Engineer: What surface of the target does this binder cover?

Analyst: It lies across strands, loops and a helical stretch of a DUF985 domain-containing protein, where hydrophobic side chains sit among acidic ones and exposed backbone. Every structure and outcome here comes from a prediction model, with no binding measured.

Engineer: The target sequence is: MQTADEFIQLLELEQHIEGGYYRSSYSSQSNFDQTRSLWSSIYFLLRTGEVSHFHRLTADEMWYFHAGESLTIYMISEQGELTTAQLGLNIAAGERPQFLVPKGCIFGSAMNQPGFSLVGCMVSPGFTFNDFELFNQETLMAMYPQHEDIIRRLSRNEG

The starting 74-residue minibinder is: SALEDLADKYFNPQQKAEFLRLAEKLDRRAEEYRSSGLGISEKAIRNLVFYEIRLFAQHEGVDFEKFMEEYKAL

Backbone model:
């Protein structure tokens, strides 16, 4: 199996402020509206010790496992309920090779084992920064103090 | 405006339109946090806005360090 560094180099992935590495792969040439394509997709790679920090989209996001170790997607619903999904290939252990993160969820992810995880993520309608919402630790703790442990893992402390 | 003048300096017309919509959205989000009763500090609100604006500028491929310096000065 190729290493994380090989995937980063060969797929030309860039480090992301949200966490991990990414690169835009495809975007539909048809539009949903004047600002968004019908869909767009990225490669996303997460390494040991990295997390995808909590964020929210106005679009549904499909996650597709491609390689490496499994990862956990953590989701806080609009009602404040925390749920998780295991993205990976061990079906017998309850892992799923693909998973739909519903629009409006605050979500992030972390590795289950040391190593890396390479996934594909597709949103529909296509991604724009007007549909993206980032969070920090103070705001999430104010909104959902009941989820302190995961908020501390998956949000930036500095604000 | 000063915000529109800054956008003209760094962004093409499509990027400018997207940036101005983002800035307006972030202003609304900041005001929602201020009026929420949750006691969220102005520093935390400002940092959220700065991080989202920085991420946008970096993604658009502009000199985002220079852009953010000018943006923060507004």
């Amino acid at each position: 199996m190729q290493t994380a560094d090989e995937f980063i180099q060969l797929l030309e992935l860039e480090q992301h402020i949200e966490g991990g590495y990414y690169r835009s792969s495809y975007s539909s040439q048809s539009n949903f509206d004047q600002t968004r394509s019908l869909w767009s997709s990225i490669y996303f790679l997460l390494r040991t010790g990295e997390v995808s920090h909590f964020h929210r989209l106005t679009a549904d996001e499909m996650w597709y496992f491609h390689a490496g170790e499994s990862l956990t997607i953590y989701m806080i619903s609009e009602q404040g309920e925390l749920t998780t999904a295991q993205l990976g290939l061990n079906i017998a252990a309850g892992e799923r090779p693909q998973f739909l993160v519903p629009k409006g969820c605050i979500f992030g992810s972390a590795m289950n084992q040391p190593g890396f995880s390479l996934v594909g993520c597709m949103v529909s309608p296509g991604f724009t920064f007007n549909d993206f919402e980032l969070f920090n630790q103070e705001t999430l703790m104010a909104m959902y103090p009941q989820h302190e442990d995961i908020i501390r893992r998956l949000s930036r402390n500095e604000g | 405006s000063a915000l529109e003048d800054l956008a003209d300096k760094y962004f093409n017309p499509q990027q400018k339109a997207e940036f101005l919509r983002l800035a307006e959205k972030l202003d609304r989000r900041a005001e929602e946090y201020r009026s929420s009763g949750l006691g969220i500090s102005e520093k935390a609100i400002r940092n959220l806005v700065f991080y989202e604006i920085r991420l946008f500028a970096q993604h658009e491929g502009v000199d985002f360090e220079k852009f953010m310096e000018e943006y923060k000065a507004l």

What does Y51S do in the binder's helix 3, where the tyrosine rests against target I17 and L134?

Analyst: It comes out far behind the start in the prediction. The variant cannot be placed reliably on the target, perhaps because packing is removed with nothing to compensate.

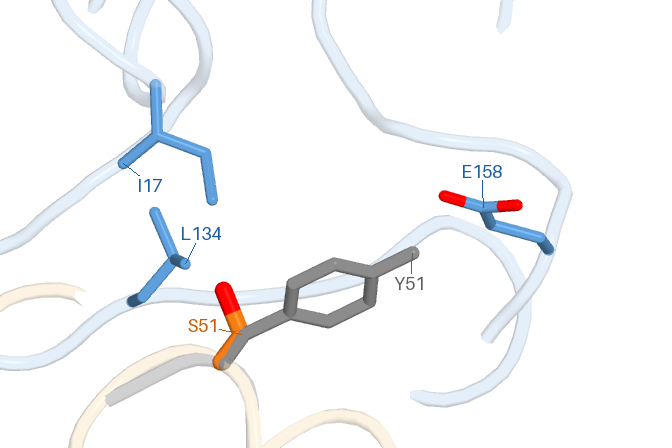
Y51S is laid onto the earlier pose near target I17, L134 and E158, with the old side chain gray, the new one orange and target residues blue. Here and below, any dashes link polar atoms that lie close in one sampled model; the text counts only contacts that most of the models share.

Engineer: And A7L, at a helix 1 alanine with no consistent target contact?

Analyst: That comes out behind the start. The leucine also makes no lasting contact, while binder Q58 gains packing against target I17 and binder E52 loses it against target E133. These distant shifts offer no clear explanation.

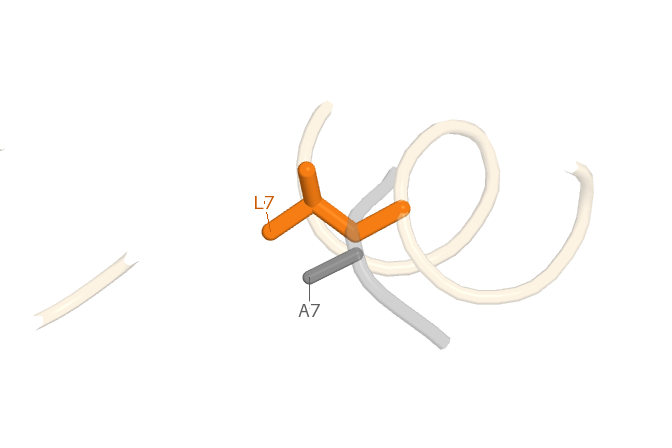
A7L is shown with no target residue close enough to draw.

Engineer: Binder E52, in helix 3, lies against target E133 and L134 and hydrogen-bonds to the latter's backbone. How does E52N fare?

Analyst: It comes out far ahead in the prediction and becomes the current lead. Asparagine keeps the packing and backbone bond with target L134. Target E133 gains a hydrogen bond from binder Y33 and loses packing with binder R29. The likely benefit is removing a negative charge beside an acidic target residue while preserving the backbone bond.

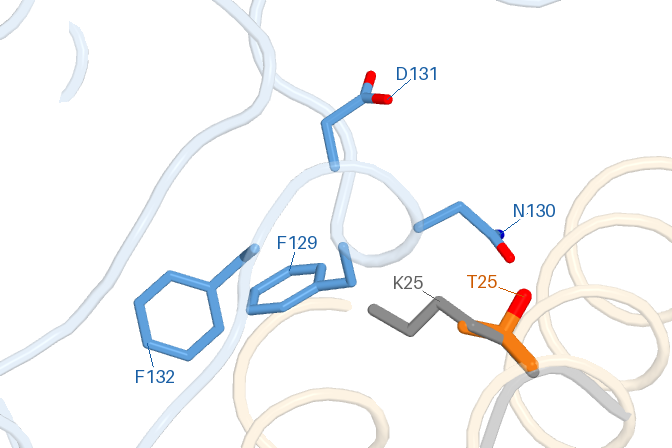
K25T is laid onto the earlier pose near target F129, N130 and F132.

Engineer: That skips over K25T, which precedes E52N and is made from the start. The helix 2 lysine touches target N130 and hydrogen-bonds to the backbone of target F129, N130 and F132. What happens there?

Analyst: The prediction puts it far behind the start, with no dependable binding arrangement. Lysine's long chain can carry a charged amino group to several backbone carbonyls, and threonine is probably too short to replace it.

Engineer: So later trials build on E52N?

Analyst: Yes, that substitution is carried forward.

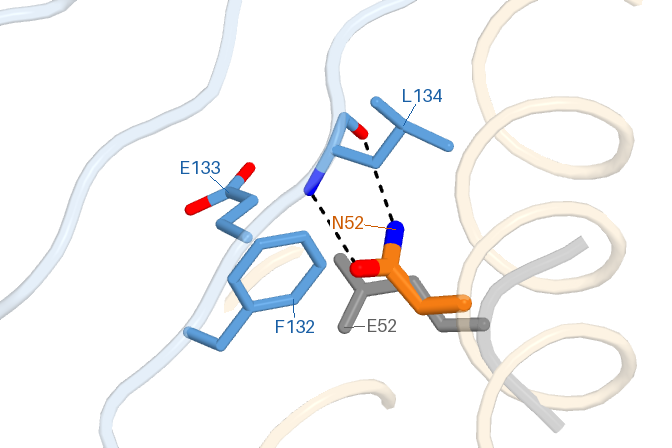
E52N is shown with target F132, E133 and L134.

Engineer: What about I40H with N52L? The binder's loop isoleucine touches target T139 and A142, and its asparagine bonds to the backbone of target L134.

Analyst: The pair comes out far behind the current lead, and its placement is uncertain. Leucine's side chain cannot hydrogen-bond, and histidine brings a polar ring to a largely nonpolar contact. Either could be responsible.

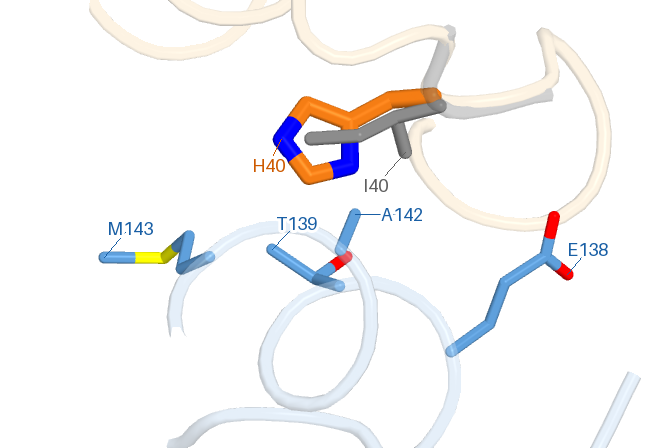
I40H is laid onto the earlier pose near target E138, T139, A142 and M143.

Engineer: How about R21Q with Y51R? In the current lead, the helix 2 arginine touches target T35, and the tyrosine touches target L134 and N136.

Analyst: This trial comes out behind in the prediction. Binder Q21 hydrogen-bonds to target N130. Binder R51 forms a salt bridge with target E18, bonds to the backbone of target F135 and meets target L134 and R156. Binder K25 loses its packing against target N130, but the cost cannot be assigned to either substitution.

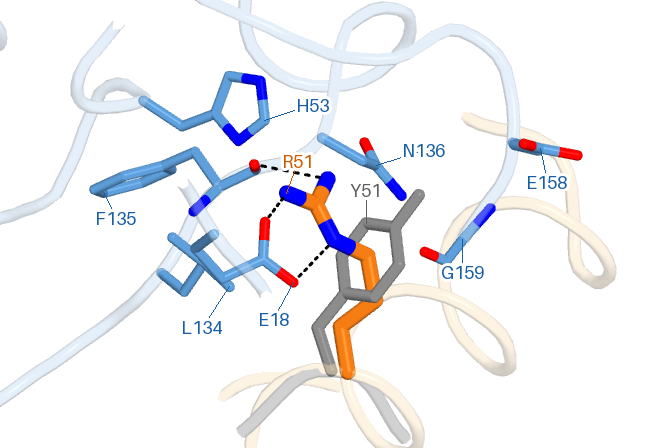
Y51R is shown with target E18, L134, F135 and N136.

Engineer: And R21Q with N52Y, changing the residues that touch target T35 and L134, respectively?

Analyst: Together they come out far behind. Binder Q21 only grazes target N130. The tyrosine spreads over target F129, E133 and L134 and bonds to the backbone of target F132, which loses its bond from binder K25. The bond from binder Y33 to target E133 also goes. The bulky ring may disrupt this polar network, though its effect is not isolated.

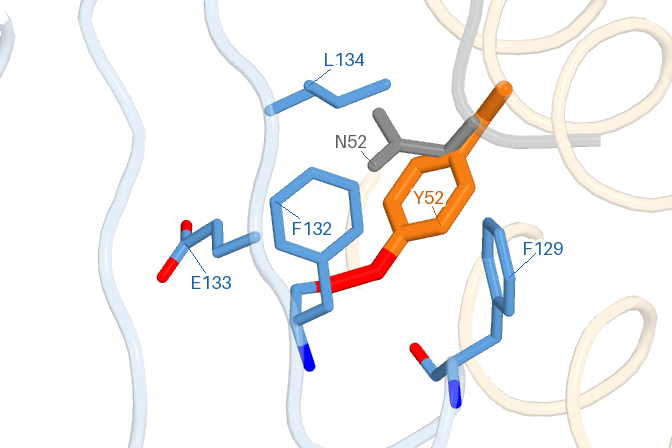
N52Y is shown with target F129, F132, E133 and L134.

Engineer: The binder's own E18, in helix 2, only brushes target T128 and F129. What does E18D do?

Analyst: It comes out level with the current lead and is not kept. Aspartate makes no regular contact, and shortening such a marginal side chain probably costs little.

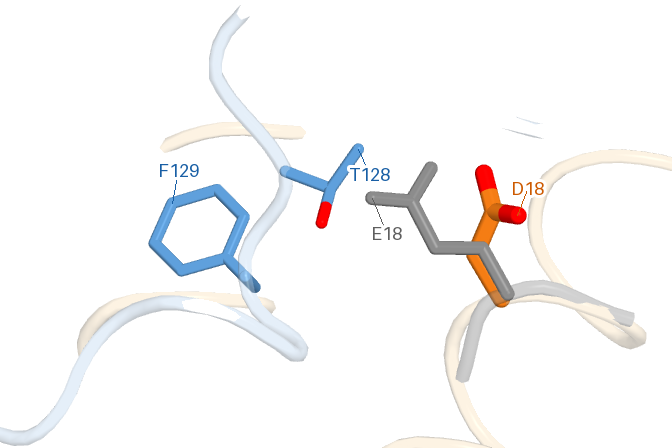
Binder E18D is shown with target T128 and F129.

Engineer: What about R29F with Y51R? The helix 2 arginine forms a salt bridge with target E133, near the like charge of target R56, and the tyrosine touches target L134 and N136.

Analyst: In the prediction, that comes out far behind. Binder F29 rests against target E133 without pairing with its charge, while binder R51 again engages target E18 and F135. The binder's loop also loses packing against target A142 and M143. Losing the salt bridge at position 29 plausibly contributes.

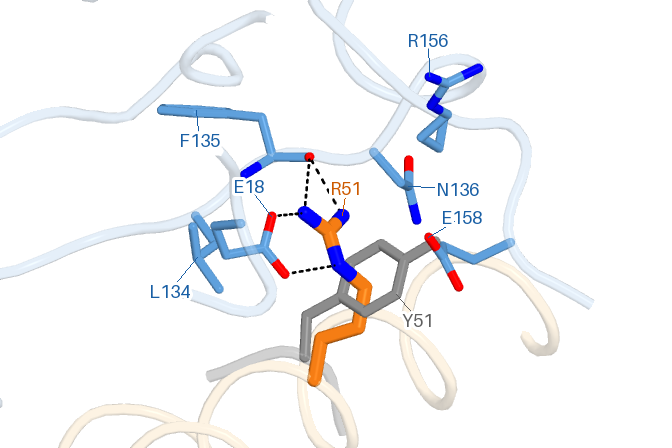
Y51R is shown with target E18, L134, F135 and R156.

Engineer: Binder A44, in helix 3, touches target E138 and bonds through its backbone to target N136. How does A44N do?

Analyst: It comes out behind. Asparagine keeps those contacts and adds hydrogen bonds to target N136 and T139, while binder K25 loses packing against target N130. The new bonds may not repay the cost of fitting a larger polar group and stripping its water away.

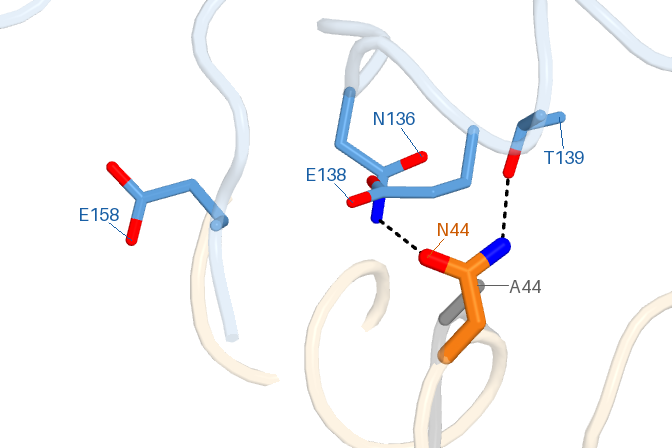
A44N is shown with target N136, E138 and T139.

Engineer: And Y51R alone, replacing the ring against target L134 and N136?

Analyst: It comes out behind in the prediction. Arginine pairs with target E18, bonds to the backbone of target F135 and touches target L134, R156 and G159. Sitting near the positive charge of target R156 may offset the salt bridge.

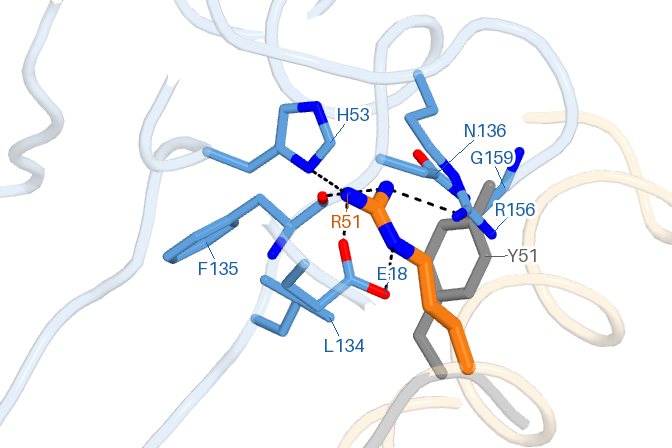
Y51R is shown with target E18, L134, F135, R156 and G159.

Engineer: Binder H59, in helix 3, lies against target Y22 and F129 and hydrogen-bonds to the former. What about H59Y?

Analyst: The two come out about even, so histidine stays. Tyrosine loses the hydrogen bond but touches both aromatic residues, suggesting that either ring can supply the packing.

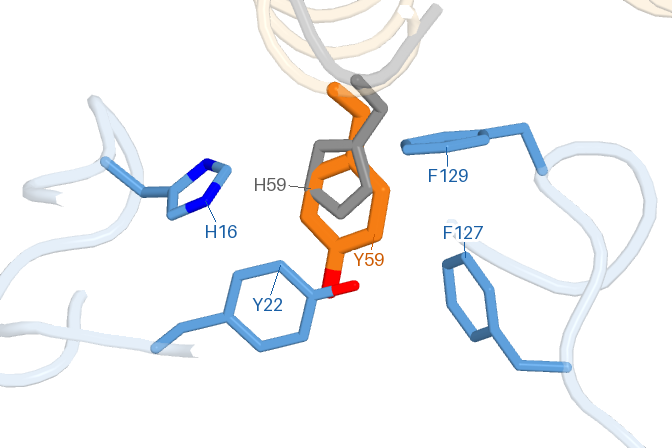
H59Y is shown with target H16, Y22, F127 and F129.

Engineer: What happens with L38K, where the loop leucine touches target M143?

Analyst: It comes out level and is not carried forward. Lysine only skims target A142 and M143, but binder Y33 and I40 now meet that methionine, which may compensate.

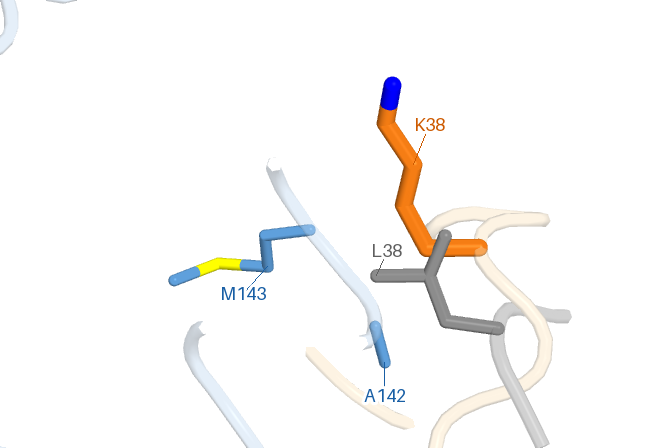
L38K is shown with target A142 and M143.

Engineer: And R29K with Y51R, changing the arginine paired with target E133 and the tyrosine against target L134 and N136?

Analyst: That pair comes out behind. Lysine keeps the salt bridge, still near target R56, and binder R51 again pairs with target E18 beside target R156. The result resembles Y51R alone and is milder than with R29F, which suggests that positive charge matters at binder position 29.

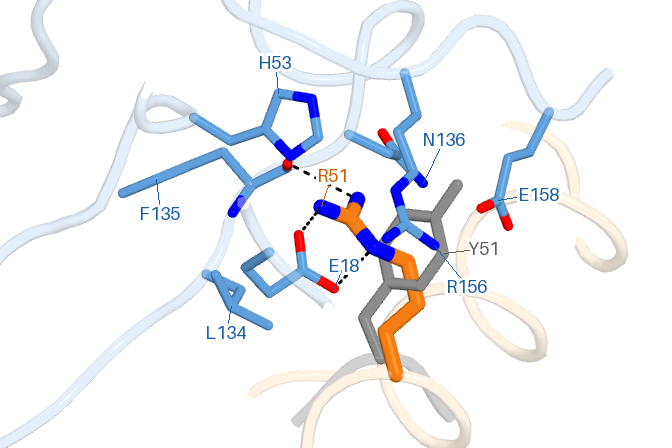
Y51R is shown with target E18, F135 and R156.

Engineer: Binder S41, in the loop, hydrogen-bonds to target E138 through both backbone and side chain. How does S41H fare?

Analyst: The prediction is essentially unchanged, and serine stays. Histidine hydrogen-bonds to target E138 and leans against it, perhaps balancing the lost backbone bond.

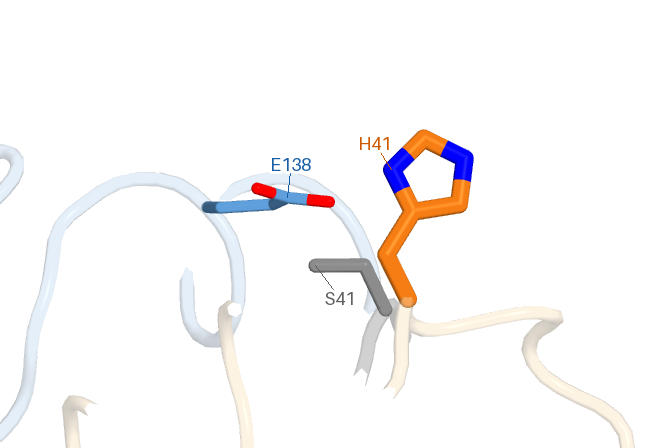
S41H is shown with target E138.

Engineer: What does F56G do, where the helix 3 phenylalanine meets target F129?

Analyst: It comes out far behind in the prediction. Glycine hardly reaches target F129, and binder L22 loses that contact too, while binder R54 and H59 lose packing against target I17 and Y22, respectively. Removing the ring probably hollows out a hydrophobic cluster, and glycine may also loosen the helix.

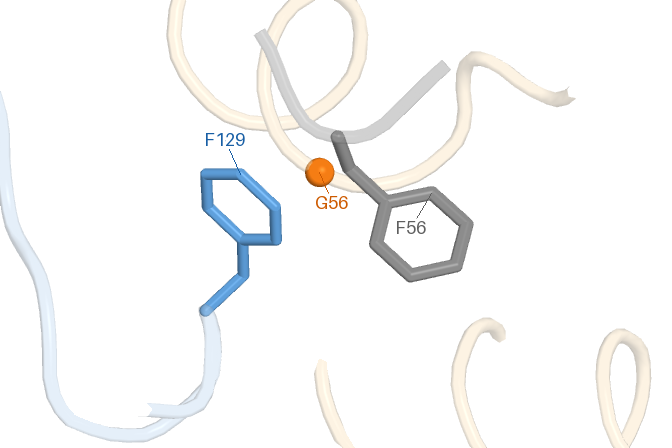
F56G is shown with target F129.

Engineer: And K43Q, at a helix 3 lysine with no persistent target contact?

Analyst: It comes out level and is not kept. Glutamine does not engage the target either, which probably explains the tolerance.

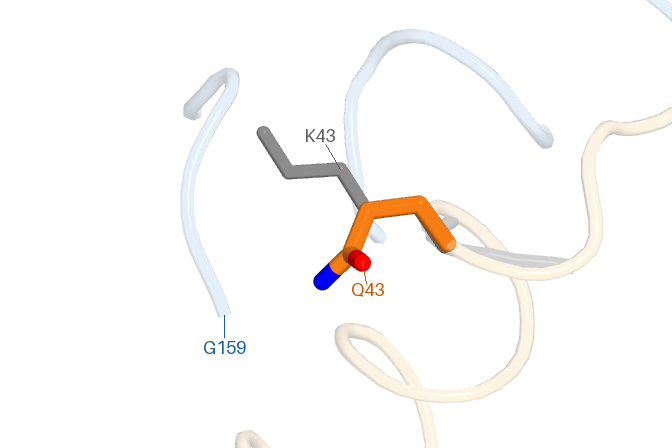
K43Q is shown with target G159.

Engineer: Binder L22, in helix 2, sits against target F129. What about L22M?

Analyst: This trial comes out about even, so leucine remains. Methionine touches the same ring, apparently filling the same hydrophobic role.

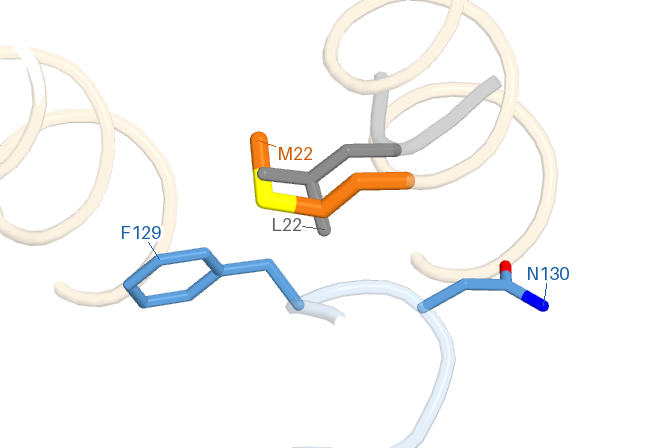
L22M is shown with target F129 and N130.

Engineer: How about Y51N with R54M in helix 3? The tyrosine touches target L134 and N136, and the arginine touches target I17.

Analyst: The pair comes out ahead in the prediction and becomes the current lead. Both new side chains rest against target I17, while position 51 gives up its previous contacts and binder L48 leaves target N136. Methionine may suit the nonpolar isoleucine better than charged arginine does, but neither substitution is tried alone, so neither earns the credit.

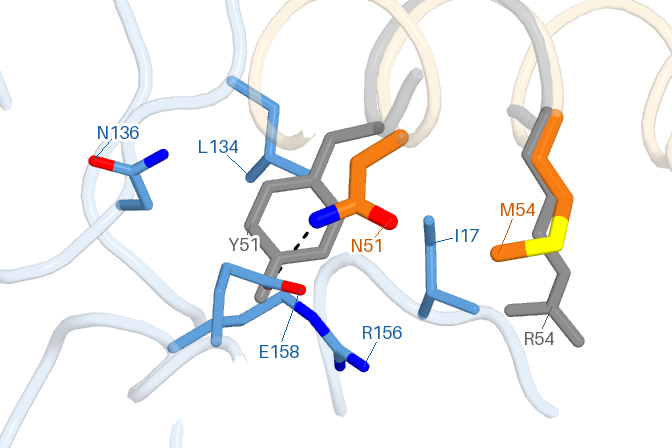
Y51N and R54M are shown with target I17, L134 and N136.

Engineer: Which design ranks highest overall?

Analyst: The one carrying Y51N, E52N and R54M, which comes out far ahead of the start and has a confidently predicted interface. Its sequence is: SALEDLADKYFNPQQKAEFLRLAEKLDRRAEEYRSSGLGISEKAIRNLVFNNIMLFAQHEGVDFEKFMEEYKAL

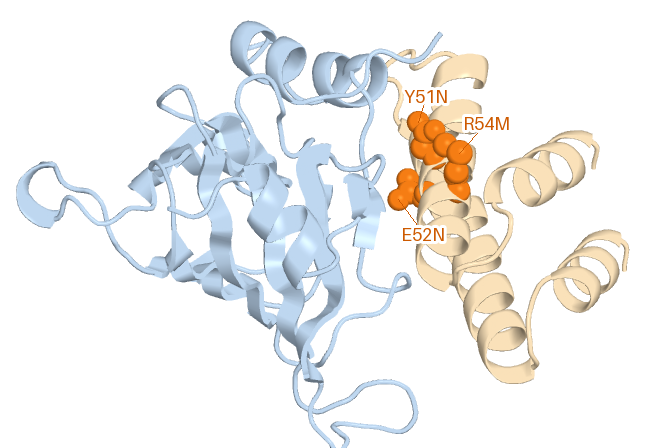
The whole final complex shows the target in pale blue and the binder in pale orange, with Y51N, E52N and R54M as orange spheres.

Engineer: What does this target want from a binder?

Analyst: The predictions favor hydrophobic cover over target F129, supplied by binder L22, L55 and F56, with a ring at binder position 59. Beside that cluster they favor a polar network: binder K25 reaching the target backbone, a positive side chain at position 29 pairing with target E133, and a compact neutral amide at position 52 bonding to the backbone of target L134. Binder N51 and M54 are favored as a pair against target I17, and alanine is preferred to asparagine at position 44. Binder positions 18, 38, 41 and 43 tolerate the substitutions tried.

The predictions disfavor shortening binder K25 to threonine, removing the ring of F56, placing an acid at position 52, or putting serine or arginine at position 51. Leucine and tyrosine at position 52 also look unfavorable, though each appears only alongside another substitution. Extra hydrogen bonds and salt bridges do not by themselves improve predicted binding.